The RCK C-terminal domain of GSU1016, an uncharacterized transporter from Geobacter sulfurreducens, poses a problem of mixed chemistry. The site considered here spans helices and loops where acidic, basic and nonpolar side chains lie close together, and a binder must compensate for the water it strips from any polar group.

The target sequence is: GKRLRLAGTASEALRSMTVRIAWPGAGRHTVAELARHEKWDVIFGRIRRGDSYLLTGPQVRFQPGDLVTAVGTETELRRVAAFLGE

The starting binder is a nanobody of 119 residues: QGQLVESGGGLVQPGGSLRLSCADAGSISSSSQMAWYRQAPGKERELVATIGGIDLADYADFVKGRFTISRDNAKSTLYLQMNSLKPEDTAMYYCARKDLYSGGGYGYWGQGTRVTVSA

Numbering is sequential along each chain and follows no antibody scheme. All structures and changes in binding described here are computed, not measured in the laboratory. Each design is made from and compared with the reference, the best design so far, which is initially the starting nanobody.

The first design combines Q33->V in CDR1, I54->E in CDR2 and L100->V in CDR3. Beforehand, Q33 hydrogen-bonds to the backbone of target F83, I54 rests against target E38 and K39, and L100 touches target A82. In the modelled complex, this variant binds far more favorably and becomes the reference. V33 lies against target A82 and F83, E54 forms salt bridges with target K39 and R79, and V100 only grazes the surface. Binder D61 also gains a salt bridge with target R28. Because the edits come together, none can take the credit alone.

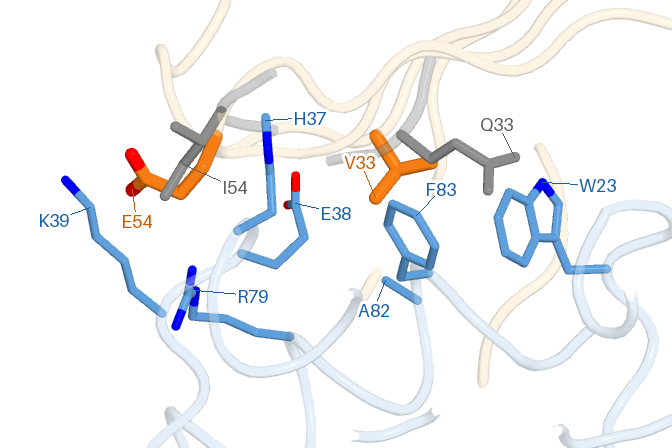
I54->E and Q33->V are shown near target E38, K39, R79, A82 and F83, with old side chains in gray, new ones in orange and target residues in blue. Dashes in these pictures mark polar contacts in a single prediction; the description keeps to bonds found in a majority of the models.

E54->K reverses the charge that pairs with target K39 and R79. The predicted effect is improved target engagement, and the edit is carried forward. K54 keeps a backbone hydrogen bond to target E38 and lies along E38 and R79. Lysine may suit the acidic E38, but it loses both salt bridges and brings a like charge near R79, so the contacts do not readily explain the gain.

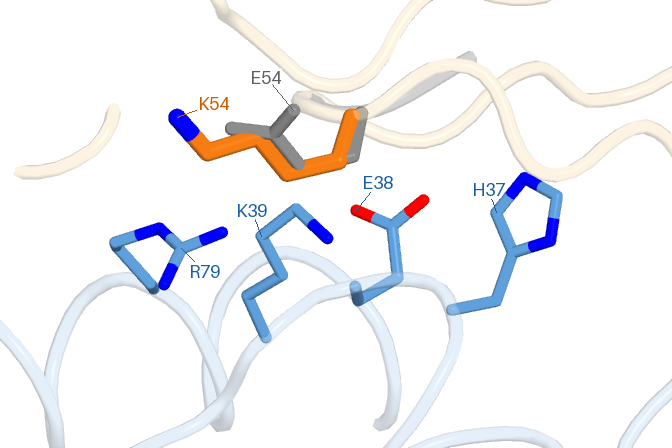
E54->K is shown with target H37, E38, K39 and R79.

K54->G removes the side chain lying along target E38 and R79. Carrying this edit, the binder is predicted to be impaired relative to the reference. The backbone bond to E38 survives, which suggests that the cost lies in lost side-chain packing or a more flexible loop.

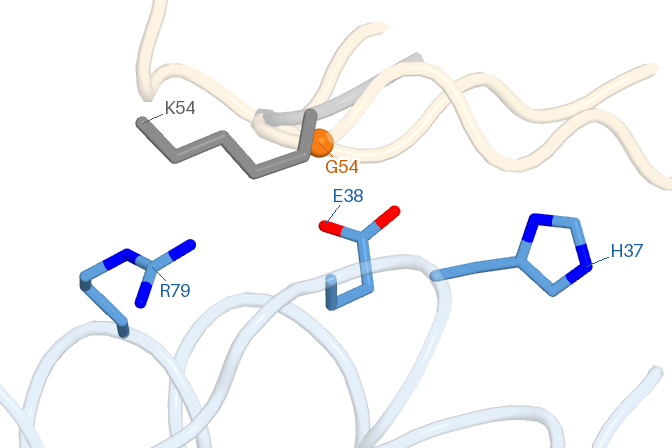
K54->G is shown beside target H37, E38 and R79.

L56->I alters a CDR2 residue that nestles against target L34, H37 and E38 and bonds to the latter two through its backbone. With isoleucine, the binder is expected to grip the target far worse. No reliable bound arrangement emerges, but since the two residues are isomers, shape is the likely cause: branching next to the backbone may fit poorly against this helix.

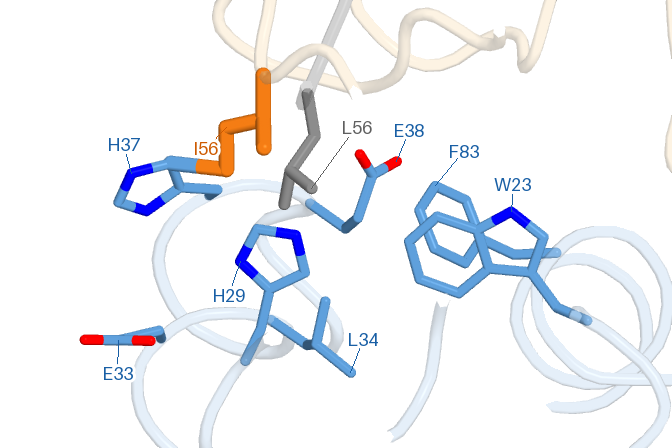
L56->I is shown among target H29, L34, H37, E38 and F83.

K98->V replaces a CDR3 lysine that hydrogen-bonds to the backbone of target A82 and G85. The variant is computed to bind far less favorably than the reference, and its position on the target is uncertain. Valine's short side chain has no hydrogen-bond donor, so it presumably leaves those backbone carbonyls without a partner.

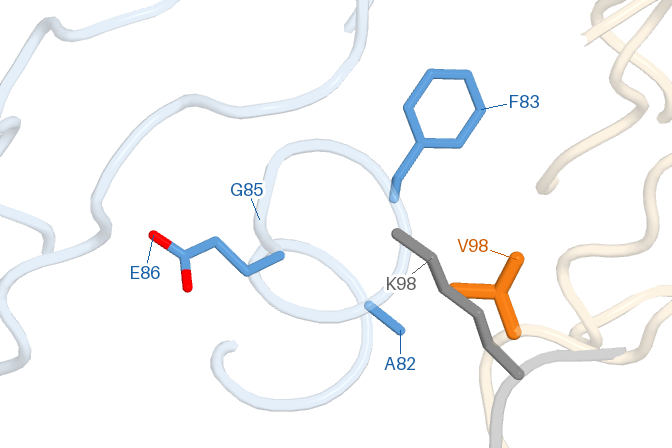
K98->V is laid onto the reference pose near target A82, F83, G85 and E86.

The next design combines T50->R, K54->S and Y101->R. In the reference, T50 touches and hydrogen-bonds to target W23, K54 lies along target E38 and R79, and Y101 contacts target R78. Predicted engagement is greatly reduced. R50 stays against W23 but bonds to the backbone of target F83, S54 bonds to that of target H37, and R101 finds no lasting partner. Binder L47 and L56 lose contact with target P24 and L34, respectively. This design alone cannot apportion the loss among its edits.

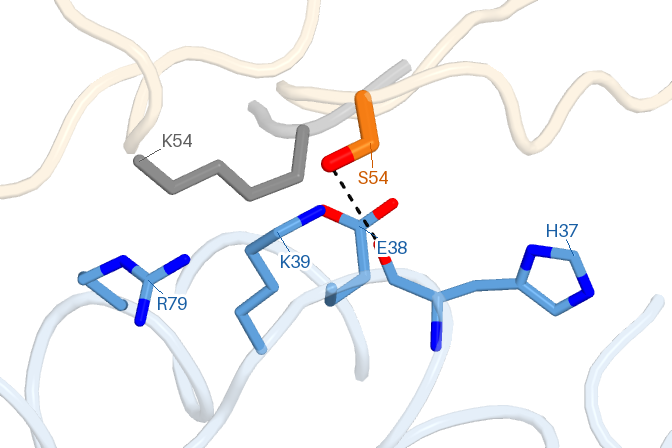
K54->S is shown with target H37, E38, K39 and R79.

K54->H puts a ring where lysine's flexible chain meets target E38 and R79. Carrying histidine, the binder is severely impaired in predicted binding. H54 hydrogen-bonds to both residues, while neighboring binder D55 loses its backbone bond to E38. The ring may disturb the loop, although these contacts hardly account for so large a drop.

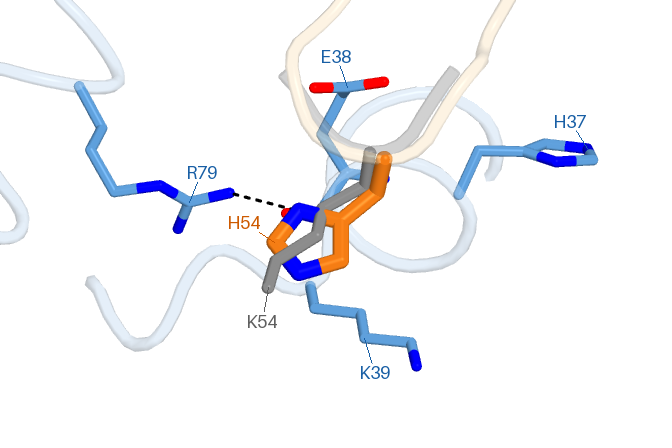
K54->H is shown beside target H37, E38, K39 and R79.

D58->M changes a CDR2 aspartate that rests on target W23, forms a salt bridge with target R28 and hydrogen-bonds to target H29. With methionine, the modelled grip is far worse, and the binder cannot be placed with confidence. A nonpolar chain probably cannot stand in for a carboxylate that serves both polar partners.

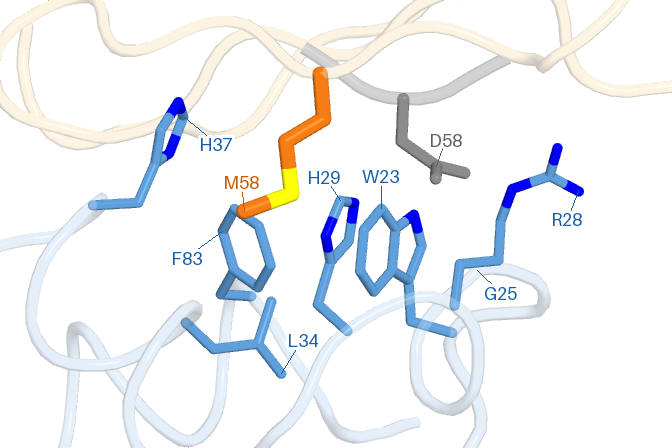
D58->M is shown near target W23, R28 and H29.

V100->E introduces an acid where valine touches target R78. In the computed complex, the variant binds about as favorably as the reference, which keeps its valine. E100 makes no persistent contact despite the nearby arginine, suggesting that this position contributes little to the interface.

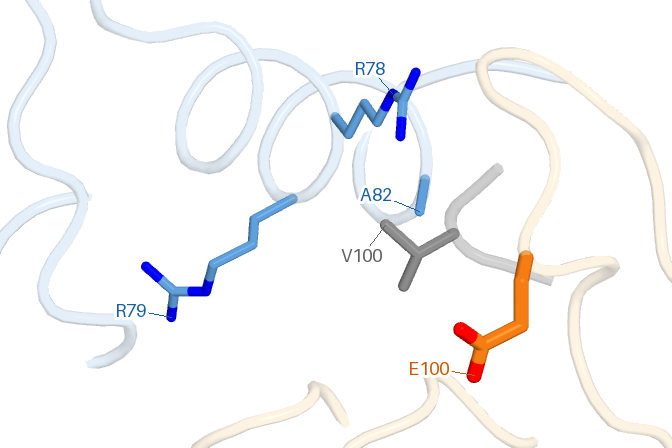
V100->E is shown with target R78, R79 and A82.

D55->S edits a CDR2 residue whose backbone hydrogen-bonds to target E38. Predicted engagement falls far below that of the reference. S55 retains the bond, and the only contact lost is the packing of binder T50 against target W23. The contacts leave the size of this effect unexplained; aspartate may help to shape the loop.

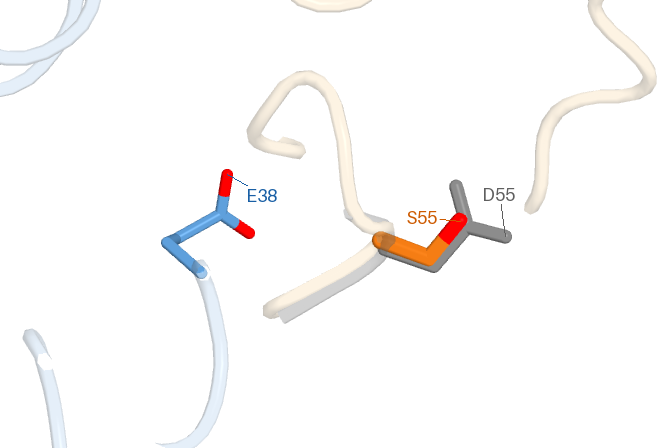
D55->S is shown beside target E38.

K98->W puts a large aromatic group in place of the amine that reaches the backbone of target A82 and G85. With this edit, the binder is predicted to be greatly impaired, and no dependable complex results. The rigid indole probably cannot reproduce lysine's reach and bonding geometry.

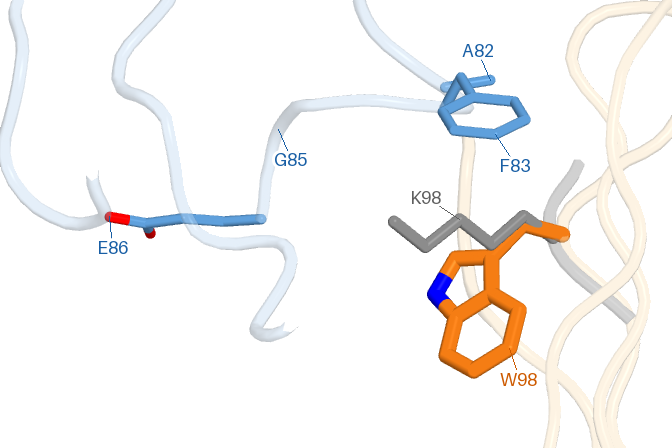
K98->W is laid onto the reference pose near target A82, F83, G85 and E86.

T50->R now appears alone, replacing the CDR2 threonine that touches and hydrogen-bonds to target W23. The binder is expected to grip far worse than the reference. R50 again trades the bond to W23 for one to the backbone of target F83, while binder L47, D55 and L56 lose contacts with target P24, E38 and L34, respectively. Arginine's bulk seems to unseat the surrounding interface. This edit could thus explain the earlier combined loss, though it does not show that the accompanying edits are harmless.

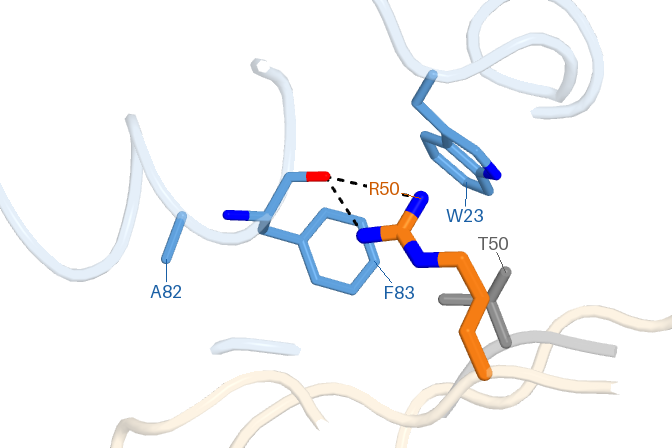
T50->R is shown with target W23, A82 and F83.

Another design joins G52->A, K54->P and Y101->R. G52 only brushes target E38 and F83, K54 lies along target E38 and R79, and Y101 contacts target R78. The variant is modelled to bind far less favorably than the reference, with no trustworthy placement. Alanine may crowd the interface and proline may distort CDR2, but neither effect is separated from the loss of tyrosine.

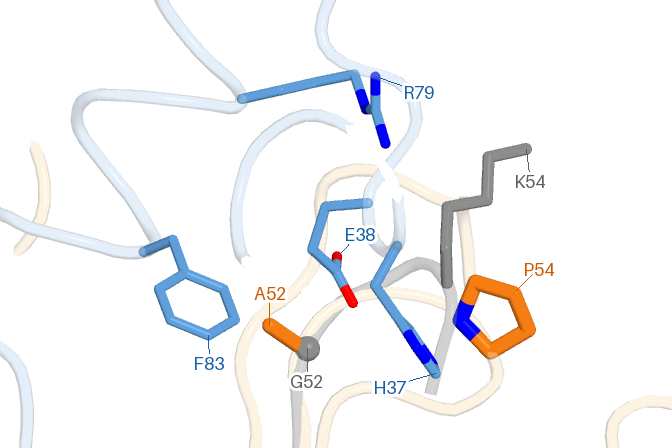
K54->P and G52->A are laid onto the reference pose near target H37, E38, R79 and F83.

L56->F enlarges the side chain that sits against target L34, H37 and E38. Predicted engagement improves, and this design becomes the reference. F56 preserves those contacts and the backbone hydrogen bonds while also reaching target H29, E33 and F83. The flat ring probably fills this partly aromatic patch more completely than leucine does.

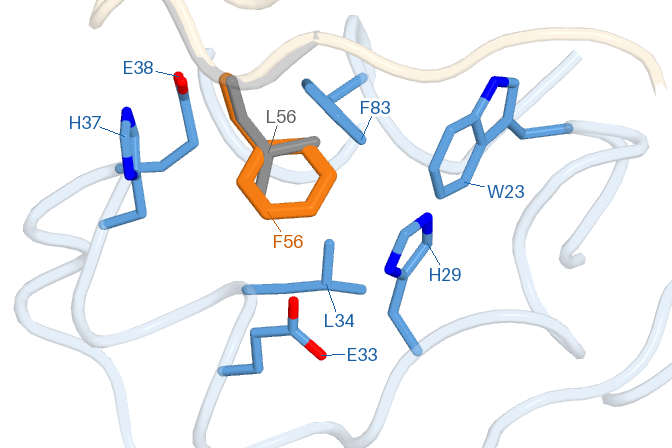
L56->F is shown among target H29, E33, L34, H37, E38 and F83.

K98->V is made in this new reference, where lysine touches target A82 and bonds to the backbone of A82 and G85. Carrying valine, the binder is again severely impaired in predicted binding and has no well-defined position. The broader packing of binder F56 apparently cannot replace lysine's hydrogen bonds.

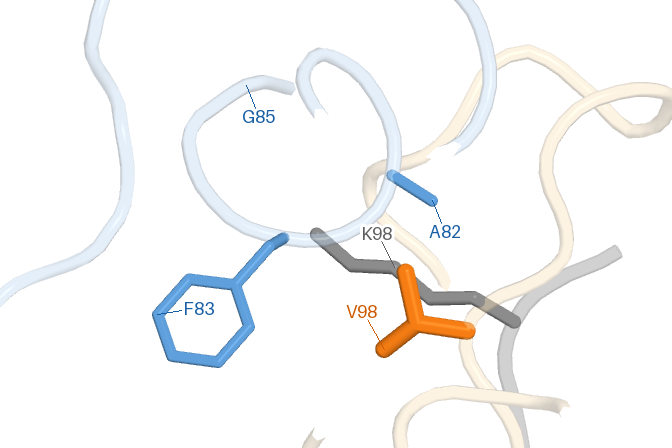
K98->V is laid onto the reference pose beside target A82, F83 and G85.

K98->Y exchanges the amine that bonds to target A82 and G85 for a phenol. With tyrosine, the computed grip is far worse, and the bound geometry is unresolved. Tyrosine, like tryptophan, can donate a hydrogen bond, so lysine's charge or flexibility probably matters as well.

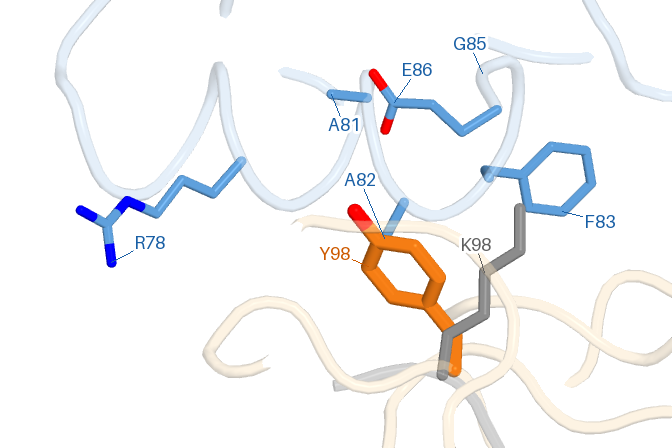
K98->Y is laid onto the reference pose near target R78, A82, F83 and G85.

F56->V shrinks the residue that spans target H29, E33, L34, H37, E38 and F83. The variant is predicted to bind far less favorably than the reference, and its contacts cannot be assigned reliably. Valine branches next to the backbone as isoleucine does, and it is probably also too short to cover the patch.

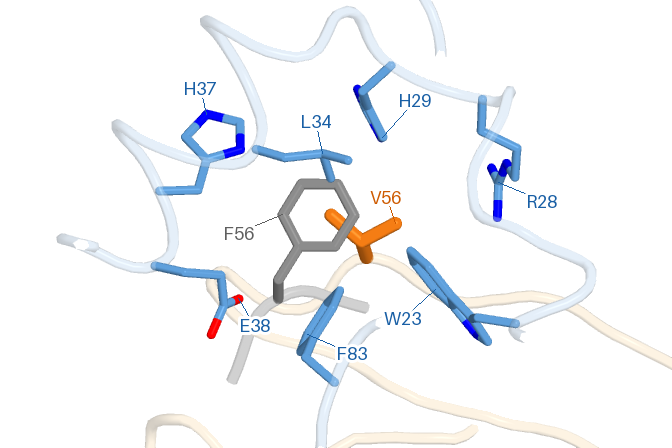
F56->V is shown among target H29, L34, H37, E38 and F83.

The best design overall differs from the start by Q33->V, I54->K, L56->F and L100->V. It is predicted to bind far better than the starting nanobody, through a confidently modelled interface.

Its sequence is: QGQLVESGGGLVQPGGSLRLSCADAGSISSSSVMAWYRQAPGKERELVATIGGKDFADYADFVKGRFTISRDNAKSTLYLQMNSLKPEDTAMYYCARKDVYSGGGYGYWGQGTRVTVSA

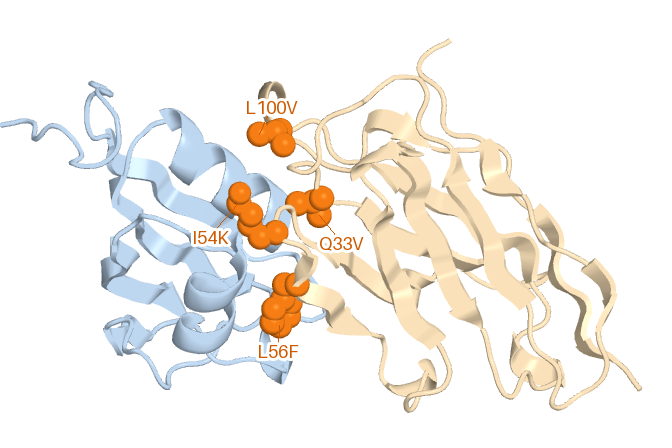
The final complex is shown with the target in pale blue, the binder in pale orange and the side chains that differ from the start as orange spheres.

Against this target, the predictions favor a CDR2 whose backbone, from positions 53 to 56, hydrogen-bonds to target H37 and E38. Within that loop they favor phenylalanine at 56 to cover the patch around target L34, aspartate at 58 to meet target R28 and H29, and a compact threonine at 50 beside target W23. Lysine at 54 and aspartate at 55 are also preferred, for reasons less evident from the contacts. In CDR3, they favor lysine at 98 to reach the backbone of target A82 and G85, whereas position 100 accepts valine or glutamate. Binder V33 offers a nonpolar contact with target A82 and F83, although its separate contribution is untested. The predictions disfavor isoleucine or valine at 56, a nonpolar chain at 58, bulky arginine at 50, glycine or histidine at 54, serine at 55, and a short nonpolar or large aromatic side chain at 98.